Designing a minibinder for an Anaerobacillus YtkA-like domain-containing protein

Target sequence: MRKFNLFMTFFIMVMVVTGCSTSNPPAEVQVTFLDDGQTISTNDFHTYTVQIKNKDGLALDVESVYMFMNMKMMNHPIEGTMNKVDTGLYEIDLPLAMSGDWYVDVSVTYKGETIVYEDFSITAEGPKQMEWMKGFNKDHK

Starting binder: SLNEKEKEIEDKIFDLIFPKYVEEFEKLLEEGVEEVSDEEVDEIFEKAFDESSEEYKSELSDEAYDEIKDELKDYFNYQAHYLFEYLKEEFEAQ

Folding the sequences together gives this model.
Amino acid sequence: MRKFNLFMTFFIMVMVVTGCSTSNPPAEVQVTFLDDGQTISTNDFHTYTVQIKNKDGLALDVESVYMFMNMKMMNHPIEGTMNKVDTGLYEIDLPLAMSGDWYVDVSVTYKGETIVYEDFSITAEGPKQMEWMKGFNKDHK
Amino acid sequence: SLNEKEKEIEDKIFDLIFPKYVEEFEKLLEEGVEEVSDEEVDEIFEKAFDESSEEYKSELSDEAYDEIKDELKDYFNYQAHYLFEYLKEEFEAQ
């Protein structure tokens, strides 16, 4: 059985403003996690939704959106690259391993720069799913 | 393949084991231990599983008992070092 390396081998360029000198401040990205603060069952995959807008509140297409979920005391990262389903609208189907509070990080790549949006969470309810207790990465499965 | 009742028993045994790890790790942190060995993790598991599974033994076939033990041992061997590091960070923040 393959062991997952779950410590922070995630390459994060710490929040970096793009190297191409176009106008920066007016193009600020606004990220909304539509499931933020919701209670989600562990019994099945759930479809998570992220909405991305520019500073004027208009839907904005970005290069990629990546979702990462985990618990603070338990290491079972649940993650993957989200699929664009409409302008500025991204979805992913992911499982949950166990009940409790899960933090959610949304990484958005726009104009060559990746910014991680934190402070999102969900509450999981239901039985433990031993299949996912070591994590799940939709991009690797 | 555990049936639904056996999965419920596994879930309950898990919930009894987890706080035993926390308790042992907090004691180690109070003693100034910086890291836990794989051998110590295994020793904690064997004791915690024996204690936590005792009341459910009569409800399980030998096959189901062994499958639950194997799954939980594999999980806690995977998880224990992460849990220790989390508790250490919390301990040092006080």
């Amino acid at each position: 059985m393959r062991k997952f390396n779950l410590f922070m081998t995630f390459f994060i360029m710490v929040m970096v403003v793009t190297g191409c000198s176009t106008s920066n401040p007016p193009a600020e990205v606004q990220v909304t996690f539509l499931d933020d603060g919701q209670t989600i069952s562990t019994n099945d995959f759930h479809t998570y939704t992220v909405q991305i807008k520019n500073k004027d509140g208009l839907a904005l297409d970005v290069e990629s959106v990546y979702m990462f979920m985990n618990m603070k005391m338990m290491n079972h990262p649940i993650e993957g690259t989200m699929n664009k389903v409409d302008t500025g609208l991204y979805e992913i189907d992911l499982p949950l391993a166990m009940s409790g509070d899960w933090y959610v990080d949304v990484s958005v790549t726009y104009k060559g720069e990746t910014i991680v949006y934190e402070d999102f969470s969900i509450t999981a309810e239901g039985p433990k799913q031993m299949e996912w207790m070591k994590g799940f990465n939709k991009d690797h499965k | 393949s555990l049936n639904e009742k056996e999965k419920e028993i596994e879930d309950k045994i898990f919930d009894l084991i987890f706080p035993k790890y926390v308790e042992e790790f907090e004691k180690l942190l109070e003693e100034g231990v910086e890291e836990v060995s794989d051998e110590e993790v295994d020793e904690i598991f064997e004791k915690a599983f024996d204690e936590s599974s005792e009341e459910y033994k009569s409800e399980l076939s030998d096959e189901a008992y062994d499958e639950i033990k194997d799954e939980l041992k594999d999980y806690f061997n995977y998880q224990a070092h992460y849990l220790f590091e989390y508790l250490k960070e919390e301990f040092e923040a006080q």

All structures and binding changes here are computed predictions, not measurements.

1. Problem: Binder E10, in helix 1, grazes target M130, while Y86, in helix 3, rests against target K72 and M73. Should we expect E10M/Y86K to change binding? Solution: Predicted binding stays about level, so the starting binder remains the working design. M10 still only grazes M130, and K86 keeps the M73 contact, perhaps through its long hydrocarbon stem.

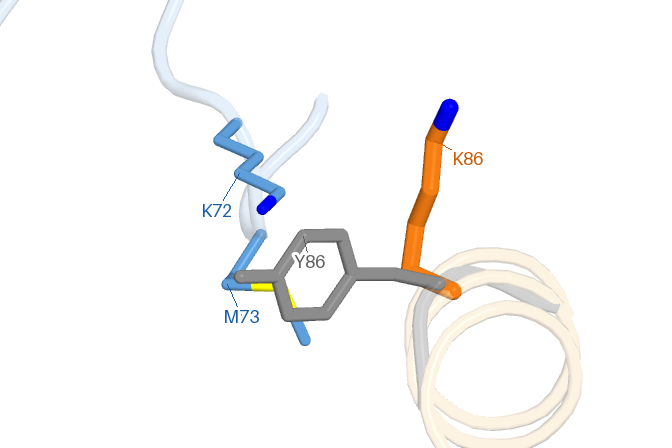
Y86K beside target K72 and M73, with the old side chain gray, the new one orange and the target blue. In every panel, a dashed line is a polar contact in that particular model; the discussion ignores those that don't recur across predictions.

2. Problem: Binder Q79, in helix 3, lies against target M74 and N75 and hydrogen-bonds to the N75 backbone. What does Q79S/Y86D do to binding? Solution: Predicted binding falls. D86 hydrogen-bonds to the target's M73 backbone, but S79 makes no lasting contact, probably because serine is too short.

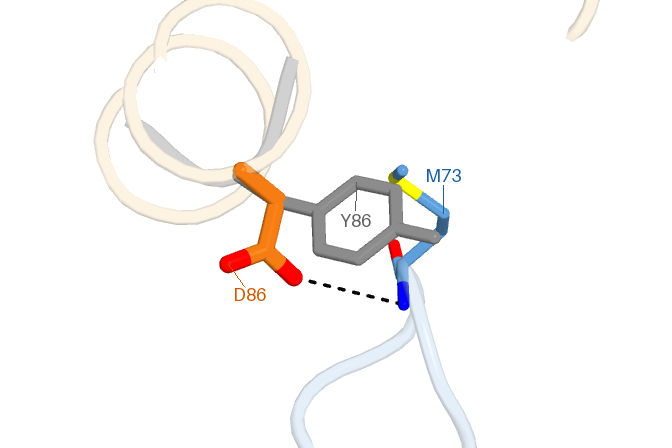
Y86D beside target M73, with the old binder overlaid on the new pose.

3. Problem: In helix 1, binder D11 forms a salt bridge with target K128, and F14 touches target M74, K128 and M133. Does D11V/F14Y reduce binding? Solution: No, predicted binding holds, and the working design stays. The salt bridge and position 14's M74 contact go, but V11 nestles against K128 and M130, which may compensate.

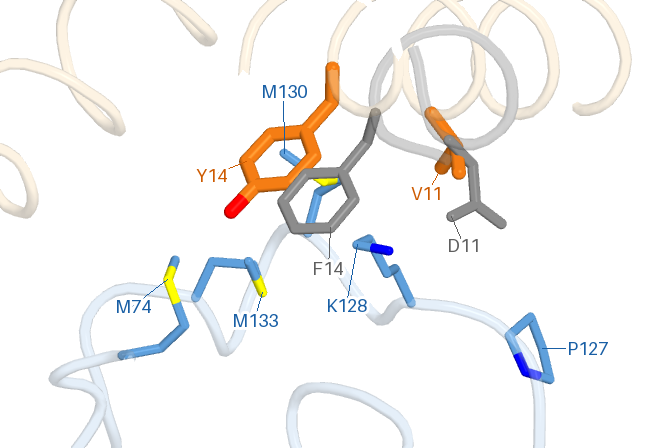
D11V/F14Y near target M74, K128, M130 and M133.

4. Problem: Binder Y82, a turn before Y86, covers target M73, M74 and N75. Does Y82K/Y86P strengthen binding? Solution: No, predicted binding is far weaker, and the complex cannot be modelled reliably. Two aromatic rings disappear, and proline, lacking a backbone NH, may distort helix 3.

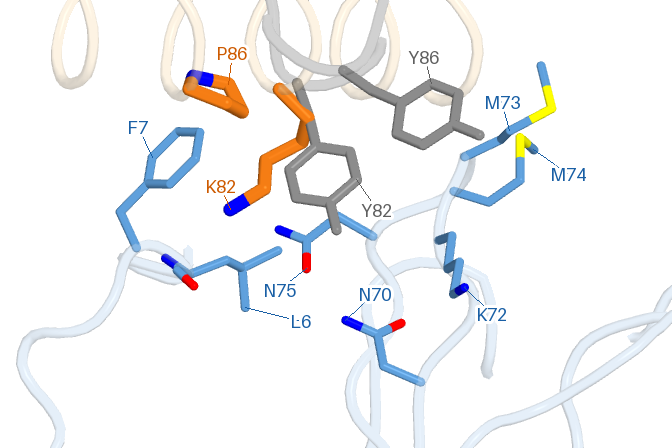
Y82K/Y86P overlaid on the earlier pose, near target K72, M73, M74 and N75.

5. Problem: Binder D74, in helix 3, forms a salt bridge with target K134. Should we expect D74S/Y82K, which also replaces the ring over target M73 to N75, to change binding? Solution: Yes, the prediction worsens. S74 only brushes K134, and K82 touches only N75. Losing either the charge pair or the methionine packing could be responsible.

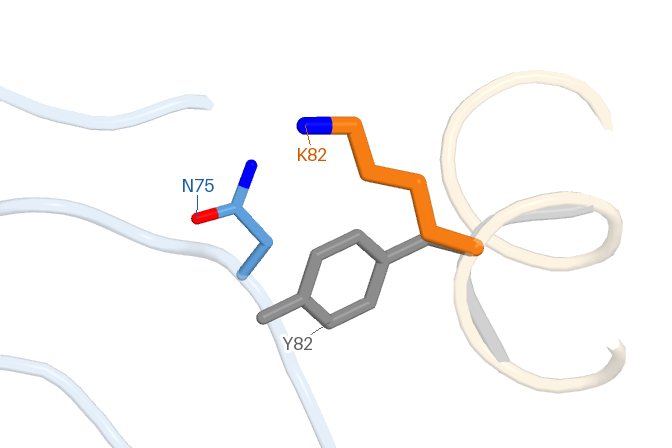
Y82K beside target N75, with the old binder overlaid on the new pose.

6. Problem: Binder D15, in helix 1, pairs with target K128. Binder Y78, in helix 3, leans on target K134 and hydrogen-bonds to the N75 and K134 backbones. What follows from D15G/Y78R? Solution: Predicted binding drops sharply, and the binder shifts. R78 still touches K134, but the salt bridges from D15 and D74 vanish. Glycine may also loosen helix 1.

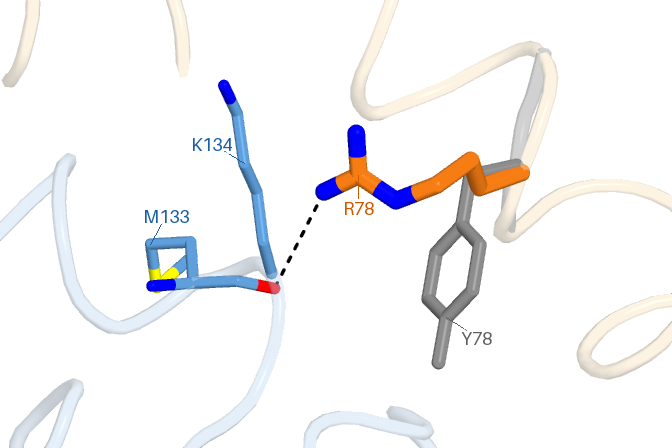
Y78R near target M133 and K134, with the old binder overlaid on the new pose.

7. Problem: Binder V22, in helix 1, has no lasting target contact, whereas Y82 spans target M73 to N75. Does V22F/Y82E reduce binding? Solution: Yes, in the prediction. F22 reaches M73, but E82 merely brushes N75. A carboxylate is probably a poor substitute for a ring against methionines.

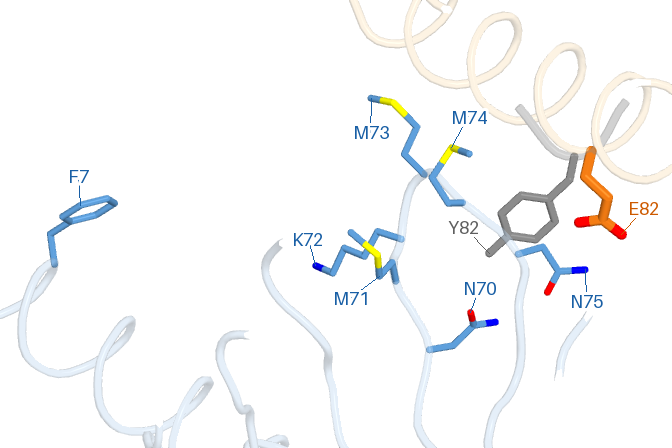
Y82E near target M73, M74 and N75.

8. Problem: In helix 3, binder Y75 touches target M74, M130 and M133, while E89 makes no stable contact. Does Y75H/E89Q strengthen binding? Solution: Yes, predicted binding improves, and this becomes the working design. H75 keeps M130 and M133, and Q89 stays clear. Binder F14 gains target M98, L83 gains M73, and Q79 hydrogen-bonds to the M133 backbone, though Y78 loses its bond to N75. The smaller ring may let its neighbors settle, but neither replacement is tested alone.

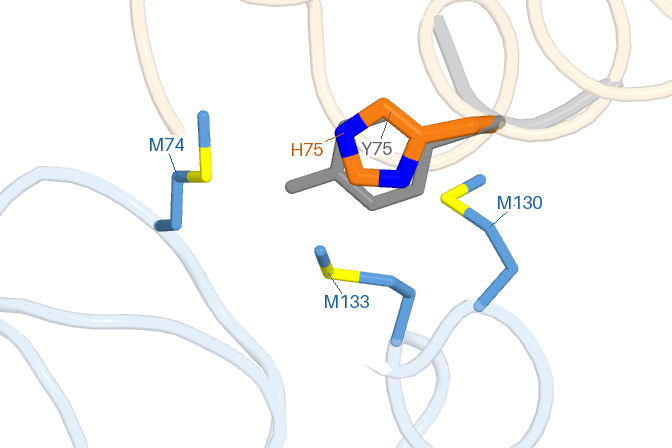
Y75H near target M74, M130 and M133, with the old binder overlaid on the new pose.

9. Problem: Binder Y82 and Y86 together cover target K72 to N75. Should we expect Y82F/Y86L to leave binding intact? Solution: No, predicted binding weakens. F82 loses M73, L86 loses K72, and binder L83 slips off M73. Hydrophobicity alone seems insufficient for this pair.

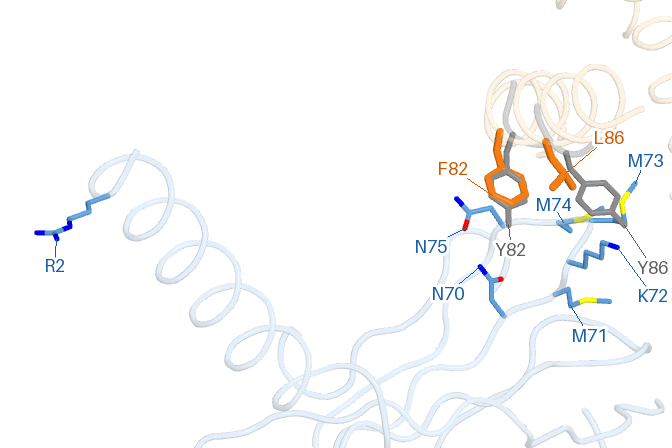
Y82F/Y86L near target K72, M73, M74 and N75.

10. Problem: In helix 3, binder L83 rests on target M73, which L87 just grazes. What is the consequence of L83F/L87P? Solution: Predicted binding is greatly reduced, and the binder moves. F83 hardly reaches M73, P87 loses touch, and backbone hydrogen bonds to target K128 and M133 disappear. Proline may bend the helix, or the bulkier ring may fit badly.

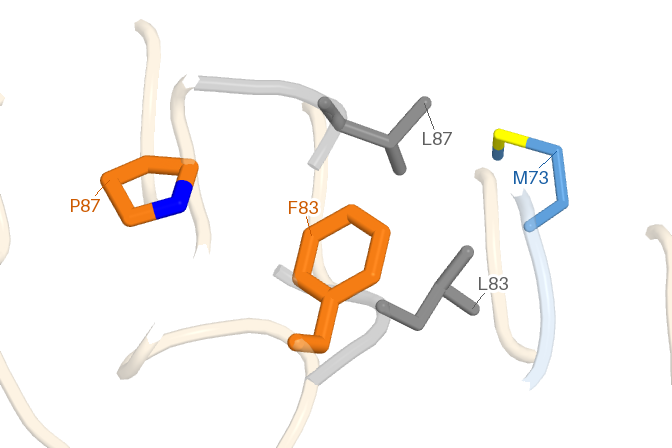
L83F/L87P beside target M73.

11. Problem: Binder E10 and L87 only skim target M130 and M73, respectively. Does E10I/L87W reduce binding? Solution: Yes, predicted binding declines. I10 remains marginal and W87 packs more fully against M73, so the contacts do not explain the decline.

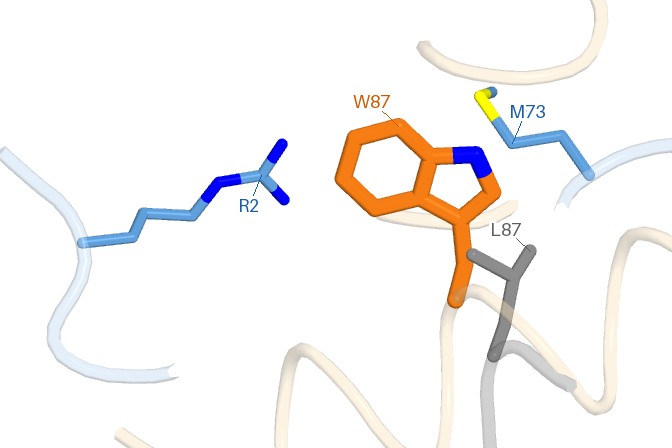
L87W near target R2 and M73.

12. Problem: Binder D11 holds target K128 through packing, a salt bridge and a backbone hydrogen bond. Binder F14 touches target M74, M98, K128 and M133. Does D11E/F14W strengthen binding? Solution: No, predicted binding barely moves, and the working design stands. E11 loses only the backbone bond, and W14 only M133. Preserving an acid and an aromatic ring plausibly preserves most of the fit.

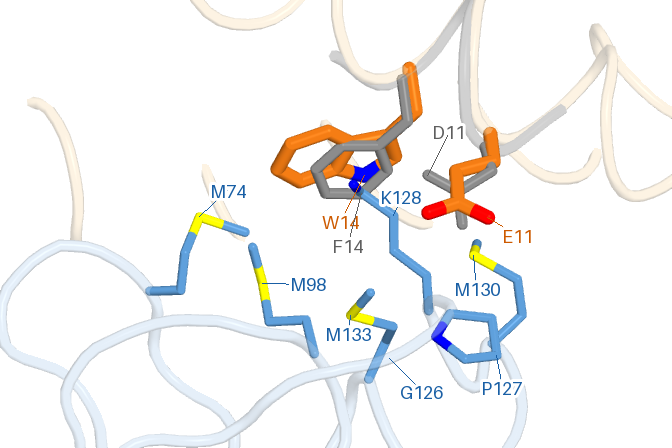
D11E/F14W near target M74, M98, K128 and M133.

13. Problem: Binder Y78 leans on target K134, while A93, at the end of helix 3, has no regular contact. Should we expect Y78V/A93V to change binding? Solution: Yes, for the worse, as modelled. Neither valine engages the target, and binder Q79 loses target M74 and M133. Valine is probably too short to reach K134, and its branching suits helices poorly.

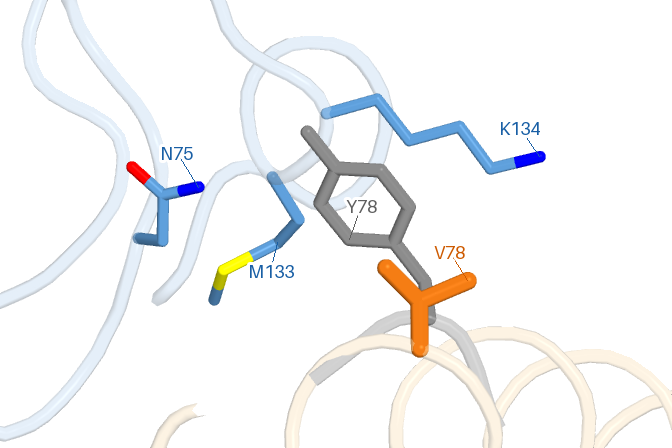
Y78V near target N75, M133 and K134.

14. Problem: Binder D11 grips target K128, and F14 sits among target M74, M98, K128 and M133. How does D11S/F14Y affect binding? Solution: Predicted binding is reduced. S11 offers K128 only a hydrogen bond, and Y14 misses M74 and M98. F14Y is tolerated alongside V11 in variant 3, so lost packing at position 11 may matter, although the working design differs.

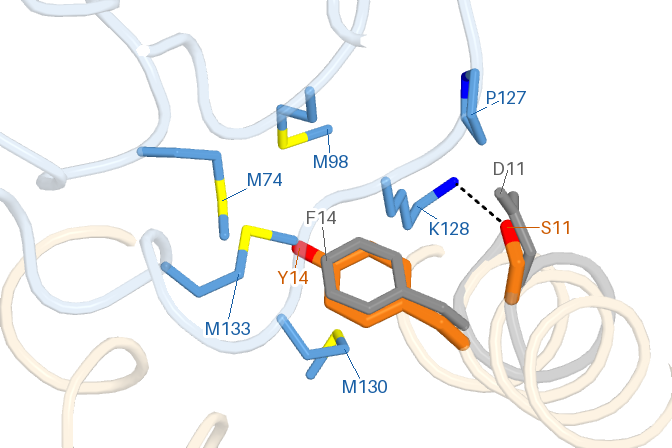
D11S/F14Y near target M74, M98, K128 and M133.

15. Problem: Binder V22 now brushes target M73, and Y86 contacts both K72 and M73. Does V22M/Y86L reduce binding? Solution: Yes, the prediction is weaker. M22 adds little, L86 misses K72, and binder F18 loses M73. Backbone bonds to target K128 and M133 also go. Since K86 misses K72 without a predicted penalty in variant 1, these wider changes may matter more.

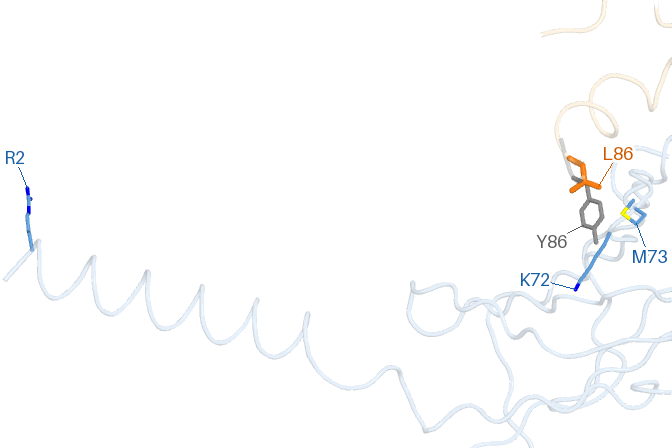
Y86L near target K72 and M73.

16. Problem: Binder Y78 rests on target K134, while Q79 touches target M74 and N75 and hydrogen-bonds to the N75 and M133 backbones. Does Y78R/Q79D strengthen binding? Solution: Yes, predicted binding improves, and both replacements enter the working design. R78 retains K134, and D79 keeps M74 and the N75 bond. The M133 bond, binder D74's salt bridge and H75's contact with target M130 are lost, so the contacts leave the gain unexplained. The result does suggest that D15G is the larger problem in variant 6.

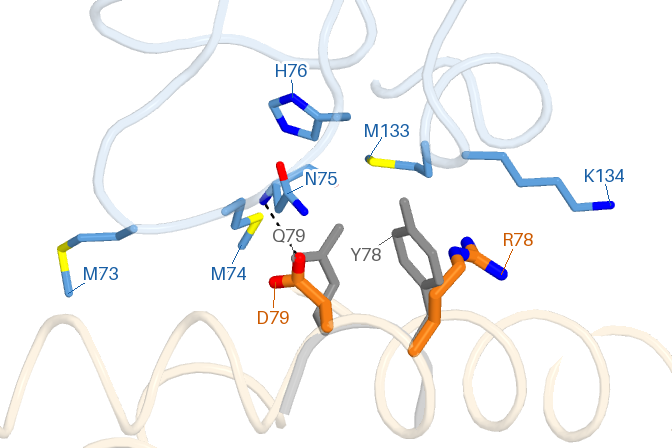
Y78R/Q79D near target M74, N75, M133 and K134.

The best design overall carries Y75H/Y78R/Q79D/E89Q, has a confidently modelled interface and is predicted to bind better than the start.

Final binder: SLNEKEKEIEDKIFDLIFPKYVEEFEKLLEEGVEEVSDEEVDEIFEKAFDESSEEYKSELSDEAYDEIKDELKDHFNRDAHYLFEYLKQEFEAQ

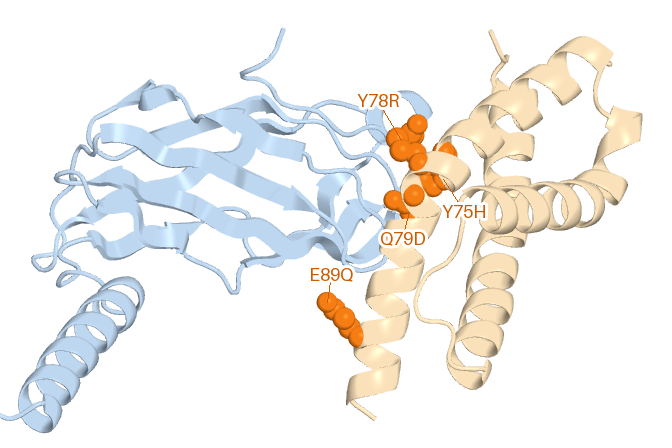
The final complex, with the target pale blue, the binder pale orange and the changed side chains as orange spheres.

The predictions favor covering the target's methionine-rich surface, especially loop residues M73 and M74, with binder F14, F18, Y82, L83 and Y86. Every variant replacing Y82 fares worse, while position 86 can accept lysine. Target K128 is well served by acids at binder positions 11 and 15, although valine can pass at 11.

In helix 3, the predictions favor histidine at 75 against target M133, a long side chain at 78 against K134, and a polar residue at 79 that reaches M74 and the N75 backbone. They disfavor helical proline or glycine and serine at 11 or 79, and show no gain from added hydrophobic bulk at the edges. Because all replacements come in pairs, these single-position preferences remain inferences.